Side-chain choices in an antibody Fv against a phage head-tail connector protein

A surface that mixes nonpolar side chains with charged ones poses a double problem: a binder must cover the former while placing the latter beside suitable partners or leaving them in water. The site considered here, on the phage gp6-like head-tail connector protein from Bacteroidales, is of this kind. Its helices and loops display prolines, leucines and tyrosines among basic and acidic residues.

The target sequence is: MSYIDLKTAKKHLIIEDDFTDDDEYIAMLIEVAEKTVSEEICEDLKDLEDEGGKIPPPLLYAICLQIGDYYAHRETINFGPSMNLIPVYKRLIGLYRNYSK

The starting Fv is: VH: EVQLVQSGAEVKKPGSSVKVSCKASGYNFSKLSISWVRQAPGQGLEWMGEIAILFDRTYYAQKFQGRVTITADESTSTAYMELSSLRSEDTAVYYCARIDYFIDAAEYWGQGTLVTVSS VL: NFMLTQPHSVSESPGKTVTISCTRSSGSIGDGYVQWYQQRPGSAPTTVIYRDDERPSGVPDRFSGSIDSSSNSASLTISGLKTEDEADYYCQSIDTRKYYVVFGGGTKLTVL

Computed backbone of the complex, before any changes:
């Protein structure tokens, strides 16, 4: 049921495949991030799947940005220069937001 | 800054295939999305498909489904578009581009690759 | 999927203002960002407007973009026309729900 697998999430987080200390935590962040994005667009991600079960790239990228934000909050507060992820994330979500309910 | 450099012009016979390369130079190739867009002589721009490299996911225009294959090789920072069963109507300039409404847009177009299909 | 319809050609004199329309056939024009590309003969396209109304660095402020929900269209407006603005112009948007990139048919701008 996950649109982002652990390997892809670790690649986004720049974590080597053989470093497994956070695997269970990252797997939980994937589920939470997918839920968060679904709630913010007011739509089940399943309803945006194509015939192959793939969701659009902007939503995949939004999920990864959310995973990155959650992971950085838990592991480090100051990774380096502050990243401006919230505006990019809000623009991606804004394209899909369904206000019908 | 991303730069996109494409392979050279090609002349092909009907029924053959062509594979155009698009080498990206710049930061973090794996986070790029690369689109392929073609333009027949005197015609407009036509989207063929895209690869979201991080996710290894491809998206194809229905017109080209089954004839086009888009791939990427992260070790060489190169995307590829292969179009099979070529017809004279496939004569066009083929562009790779990052058409990205999330970041500073599609200011990164390759220079174009002319593919001529003639008997 | 939807279509983006542009006029085939527009013309105007130097120093004047021209507006190129881009009308979406189904769904809302506001459901995806609109980009505008300029293409001079023999060259690759270049971006003049992205995300509806933003200009890349180096694009003069006489280029502007807008969205009109009531006519379900986007517009590119070029004020203070110069002969160098003579080119083909394409709008582009995406189908955000069933991911698909759509280009308008293109508009040939002639500066008389």

Every structure and outcome below is computed, and none rests on a binding measurement. Binder residues carry the label VH or VL, and all others belong to the target. Numbering runs sequentially along each chain. Each variant is built on, and compared with, the best design so far, called the template.

For VH p.Phe55Leu, the prediction is that binding deteriorates. In the template, this CDR-H2 phenylalanine lies against target Ile4, Thr8, Leu60, Tyr61 and Cys64. The variant cannot be placed reliably on the target, so its contacts are unknown, but leucine probably fills this largely nonpolar patch less completely.

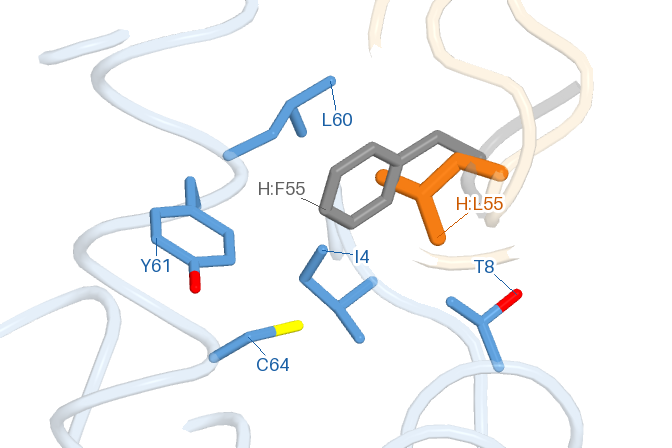
VH p.Phe55Leu is overlaid on the template pose, with the old side chain gray, the new one orange and target Ile4, Thr8, Leu60, Tyr61 and Cys64 blue. In every panel, a dashed line is a polar contact in that particular model; a bond that most other predictions lack is treated as absent in the text.

Bearing VH p.Phe55Thr, the Fv is expected to bind less strongly. Again no dependable binding arrangement emerges. Threonine is small and carries a hydroxyl, which plausibly makes it a poor substitute for a broad ring beside target Leu60 and Tyr61.

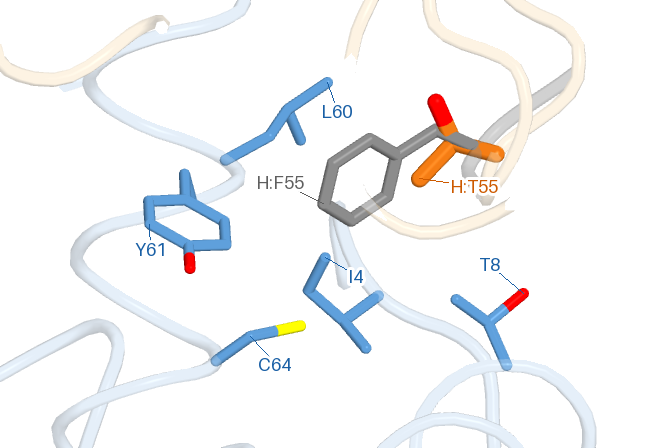
VH p.Phe55Thr is overlaid on the template pose among target Ile4, Thr8, Leu60, Tyr61 and Cys64.

Against the template, VH p.Phe55Trp likely loses on predicted binding. Tryptophan keeps the aromatic character, yet the position of the Fv becomes uncertain. Taken with leucine and threonine, this suggests that the patch selects for the size and shape of phenylalanine.

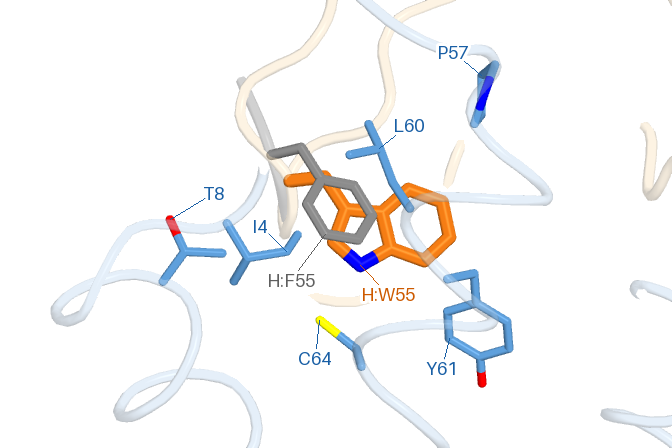
VH p.Phe55Trp is overlaid on the template pose near target Ile4, Thr8, Pro57, Leu60, Tyr61 and Cys64.

The binder with VH p.Leu54Arg is predicted to underperform the template. This CDR-H2 leucine rests on target Thr8 and Lys11, whereas the variant has no well-defined placement. Arginine may be disfavored because it exchanges a compact nonpolar contact for a positive charge near a lysine.

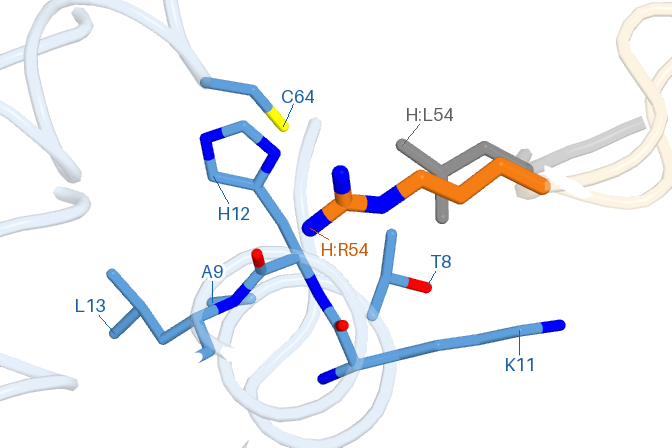
VH p.Leu54Arg is overlaid on the template pose near target Thr8, Lys11 and His12.

Under VH p.Tyr101Trp and VH p.Ile103Thr together, the modelled interface becomes stronger, and this variant becomes the template. In CDR-H3, tryptophan meets target Pro58 and Leu95, as tyrosine does. Isoleucine has no consistent partner, while threonine grazes Arg91. The larger ring may bury more nonpolar surface, but the gain cannot be assigned to either replacement alone.

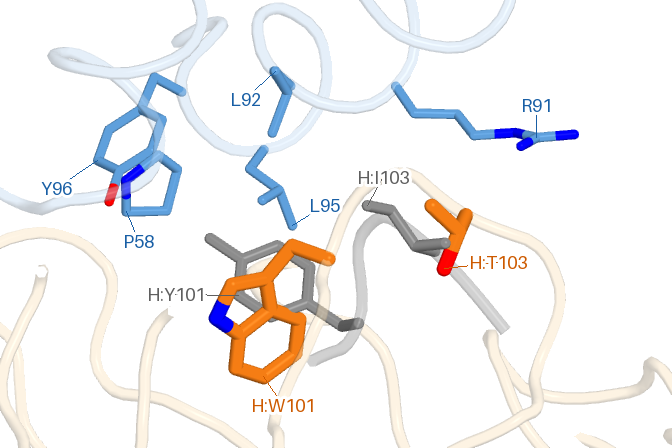
VH p.Tyr101Trp and VH p.Ile103Thr appear with target Pro58, Arg91, Leu92, Leu95 and Tyr96.

For VH p.Leu54Glu, computed binding deteriorates sharply. Glutamate might seem a natural partner for target Lys11, but no reliable complex results. Since both charges fare worse than leucine, the likely requirement is nonpolar contact with Thr8 and the hydrocarbon stem of Lys11.

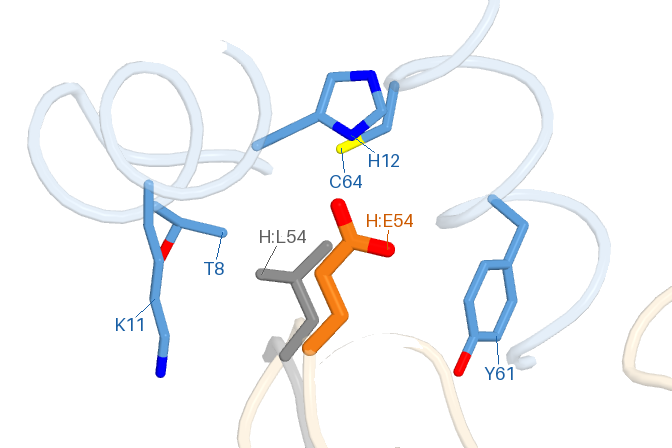
VH p.Leu54Glu is overlaid on the template pose near target Thr8, Lys11 and His12.

Bearing VH p.Lys31Arg, the Fv binds with about the same predicted strength. The CDR-H1 lysine hydrogen-bonds through its backbone to target Tyr61, while arginine bonds to His12, including its backbone. Hydrogen bonds at a surface compete with water, which may explain the even exchange. The template keeps lysine.

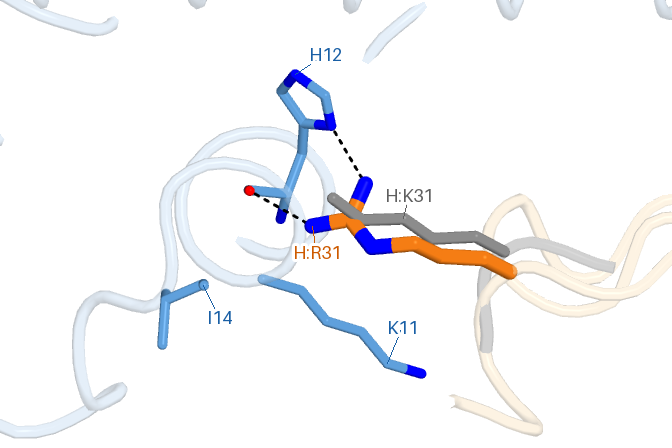
VH p.Lys31Arg appears with target Lys11, His12 and Ile14.

Against the template, VL p.Tyr99Leu likely loses heavily on predicted binding. The CDR-L3 tyrosine covers target Pro56, Pro57 and Pro58, and with leucine the Fv has no trustworthy placement. Aromatic faces associate well with proline rings, an interaction that a branched aliphatic group presumably cannot reproduce.

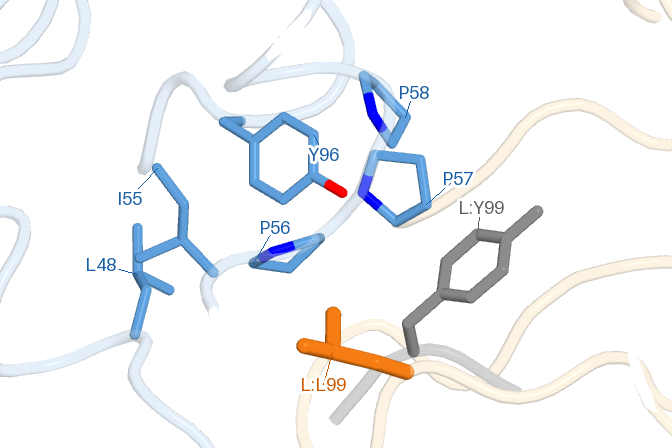
VL p.Tyr99Leu is overlaid on the template pose beside target Pro56, Pro57 and Pro58.

The binder with VL p.Tyr33Arg is predicted to outbind the template and takes its place. The CDR-L1 tyrosine leans on target Leu95, whereas arginine only brushes Gly94 and Leu95. Elsewhere, VH Asp104 gains contact with Val88. A small shift of the Fv may contribute, but the local contacts do not explain the improvement.

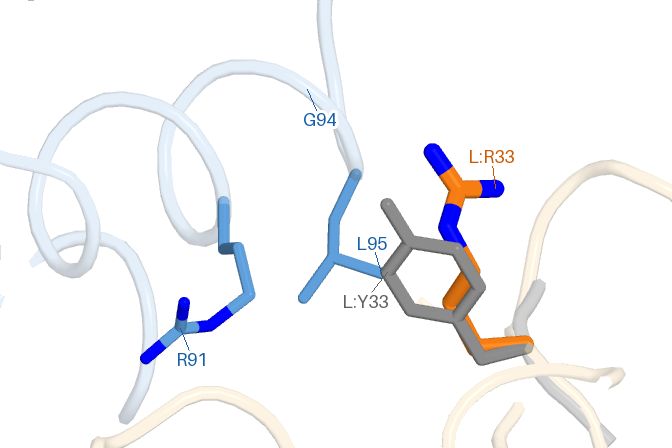
VL p.Tyr33Arg appears with target Arg91, Gly94 and Leu95.

Under VH p.Tyr59Thr and VH p.Phe102Met, the modelled interface is neither clearly stronger nor weaker, and neither replacement is kept. In CDR-H2, threonine gives up tyrosine's hydrogen bond to the target Ile55 backbone and its contact with Pro57. In CDR-H3, methionine retains Pro58 and Tyr61 but loses Pro57, Leu92 and Leu95. VH Asp104 also leaves Val88, and VL Tyr99 leaves Pro56. Neighbors may compensate, since VH Arg57 takes over the Ile55 bond and the Pro57 contact, and VH Trp101 reaches Pro58.

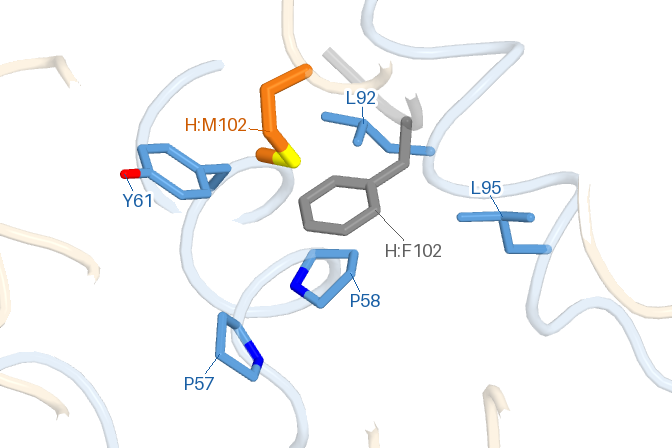
VH p.Phe102Met appears with target Pro57, Pro58, Tyr61, Leu92 and Leu95.

For VH p.Arg57Pro, predicted binding improves, and the replacement enters the template. The CDR-H2 arginine touches target Lys54, bringing positive charges together. Proline preserves the contact without the charge, so relief of repulsion is a reasonable explanation. Meanwhile VH Tyr59 gains Lys54 and VH Trp101 gains Pro57 and Pro58, although VH Phe102 loses Pro58 and Leu92, and VL Tyr99 loses Pro58.

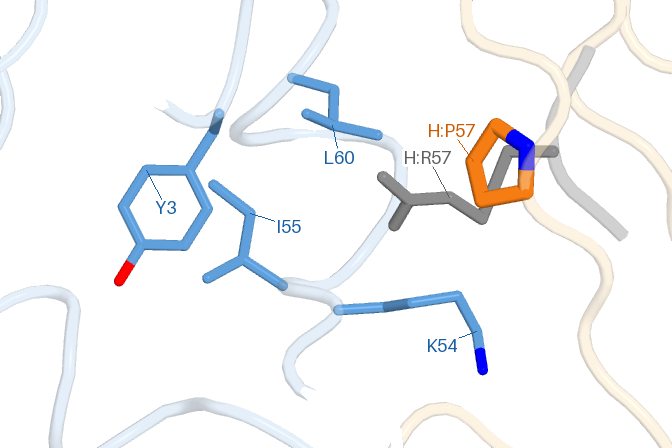
VH p.Arg57Pro appears with target Tyr3, Lys54, Ile55 and Leu60.

Bearing VH p.Leu32Met, the Fv is expected to bind far less strongly. Either CDR-H1 residue bonds through its backbone to target Tyr61, so the effect appears indirect. VH Phe102 loses His12, Tyr61 and Cys64, suggesting that leucine helps to position CDR-H3. New interactions evidently fail to compensate: a backbone hydrogen bond from VH Lys31 to Tyr61, a salt bridge from VL Glu54 to Arg91, and contact between VL Ile94 and Leu95.

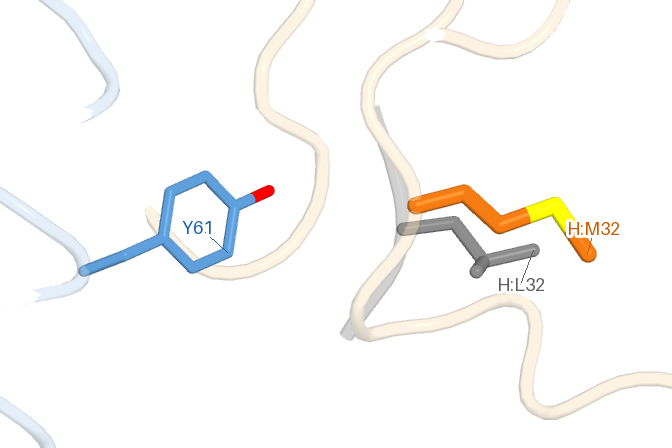
VH p.Leu32Met appears with target Tyr61.

Against the template, VH p.Trp101Met likely loses by a wide margin in computed binding. Tryptophan spans target Pro57, Pro58, Tyr61 and Leu92, while methionine reaches only Pro58 and Tyr61. VH Phe102 trades His12 and Cys64 for Val88 and Leu92, and VH Ala52 loses Tyr61. The rigid indole seems both to cover the target and to brace its neighbors.

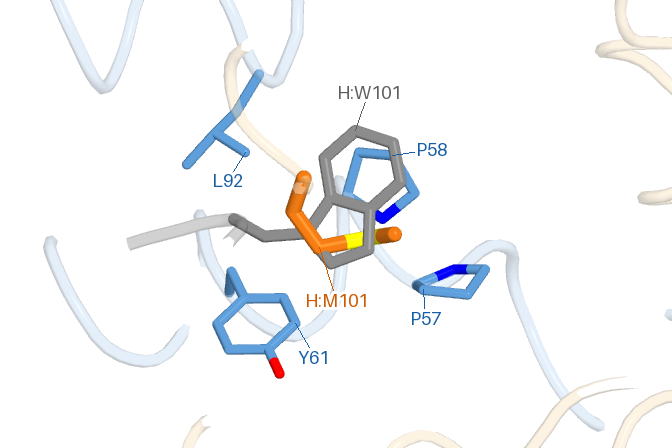
VH p.Trp101Met appears with target Pro57, Pro58, Tyr61 and Leu92.

The binder with VL p.Thr96Ile roughly matches the template in predicted binding. Both CDR-L3 residues touch target Leu95 and Tyr96 and form a backbone hydrogen bond to Tyr96. That bond needs no particular side chain, which may account for the tolerance. Threonine stays.

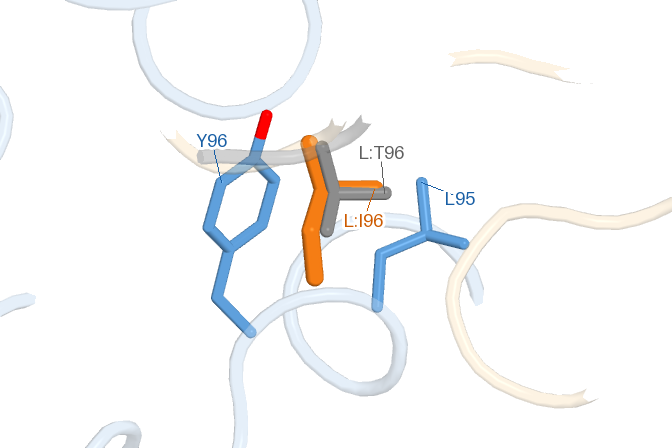
VL p.Thr96Ile appears with target Leu95 and Tyr96.

Under VH p.Pro57Thr, the interface is predicted to become stronger, and this variant is the new template. Threonine sits against target Lys54 just as proline does, so the contacts leave the gain unexplained. It remains uncharged while restoring a backbone NH and some flexibility, which may suit the loop.

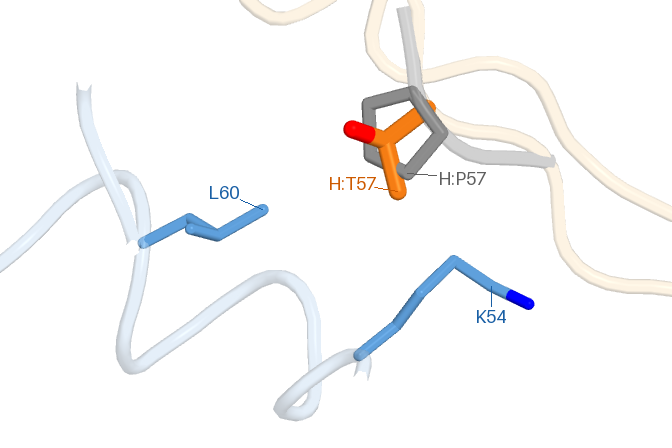
VH p.Pro57Thr appears with target Lys54 and Leu60.

For VH p.Trp101Met on this template, computed binding again deteriorates greatly. Methionine now holds only target Pro58, giving up Pro57, Tyr61 and Leu92. VH Phe102 changes partners as before, and VH Ala52 again loses Tyr61, supporting an organizing role for tryptophan.

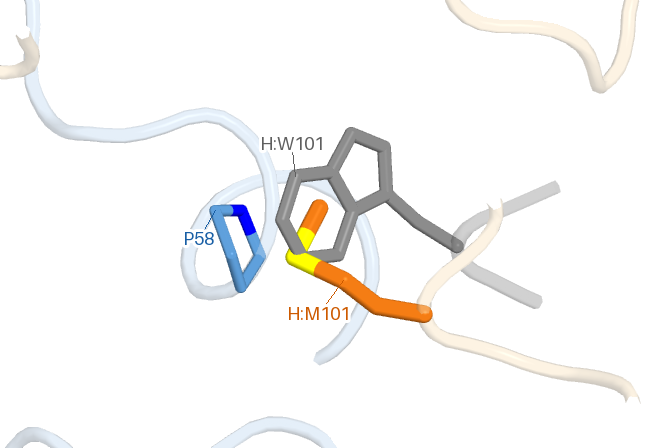
VH p.Trp101Met appears beside target Pro58, with the template overlaid on the variant's pose.

Bearing VH p.Phe55Leu, the current template is predicted to bind much less strongly. Leucine keeps target Leu60 and Tyr61 but misses Ile4, Thr8 and Cys64. VH Leu54 moves from Thr8 to His12, and VH Phe102 leaves His12 and Cys64 for Val88. Underfilling this patch apparently unsettles the surrounding interface too.

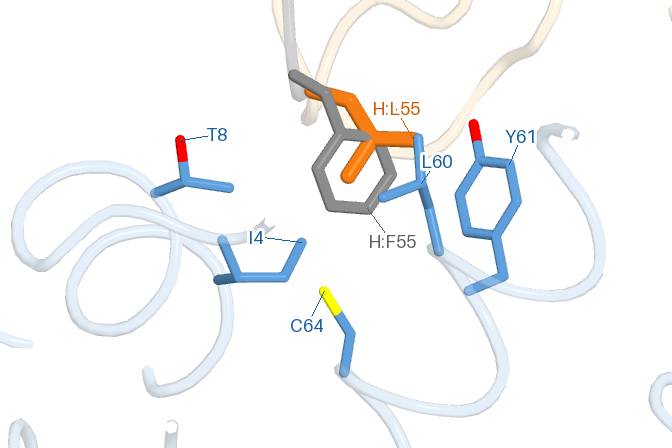
VH p.Phe55Leu appears with target Ile4, Thr8, Leu60, Tyr61 and Cys64.

The best design overall carries VH p.Arg57Thr, VH p.Tyr101Trp, VH p.Ile103Thr and VL p.Tyr33Arg. Its interface is modelled with confidence, and its predicted binding is far better than that of the starting Fv.

Its sequence is: VH: EVQLVQSGAEVKKPGSSVKVSCKASGYNFSKLSISWVRQAPGQGLEWMGEIAILFDTTYYAQKFQGRVTITADESTSTAYMELSSLRSEDTAVYYCARIDWFTDAAEYWGQGTLVTVSS VL: NFMLTQPHSVSESPGKTVTISCTRSSGSIGDGRVQWYQQRPGSAPTTVIYRDDERPSGVPDRFSGSIDSSSNSASLTISGLKTEDEADYYCQSIDTRKYYVVFGGGTKLTVL

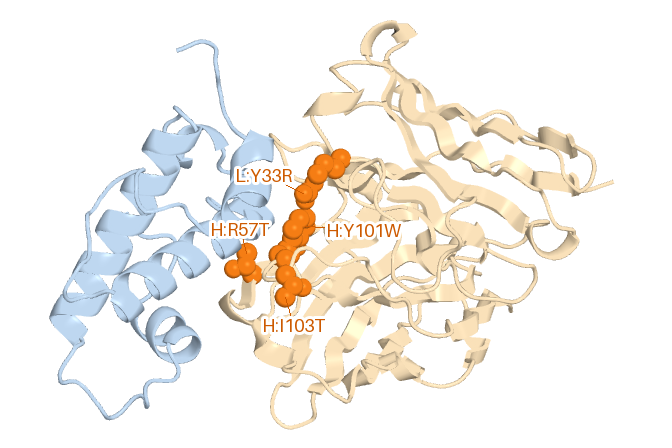
The final complex has the target in pale blue and the binder in pale orange, with side chains that differ from the start as orange spheres.

The predictions favor an interface carried by aromatic side chains: VH Phe55 on the patch around target Leu60 and Cys64, VH Trp101 across Pro57, Pro58, Tyr61 and Leu92, and VL Tyr99 on the run of prolines. They favor leucine at VH positions 32 and 54, and an uncharged residue at VH position 57 beside target Lys54, with threonine the best of those tried. Arginine is preferred to tyrosine at VL position 33, although it ends up near the like charge of Arg91. Salt bridges from VH Glu74 to Lys11, VH Asp104 to Arg91 and VL Arg97 to Glu43 accompany this core, but no variant tests them directly. VH position 31 tolerates arginine, and VL position 96 tolerates isoleucine. The predictions argue against resizing VH Phe55, charging VH position 54, placing methionine at VH position 32, or exchanging the rings of VH Trp101 and VL Tyr99 for nonaromatic side chains.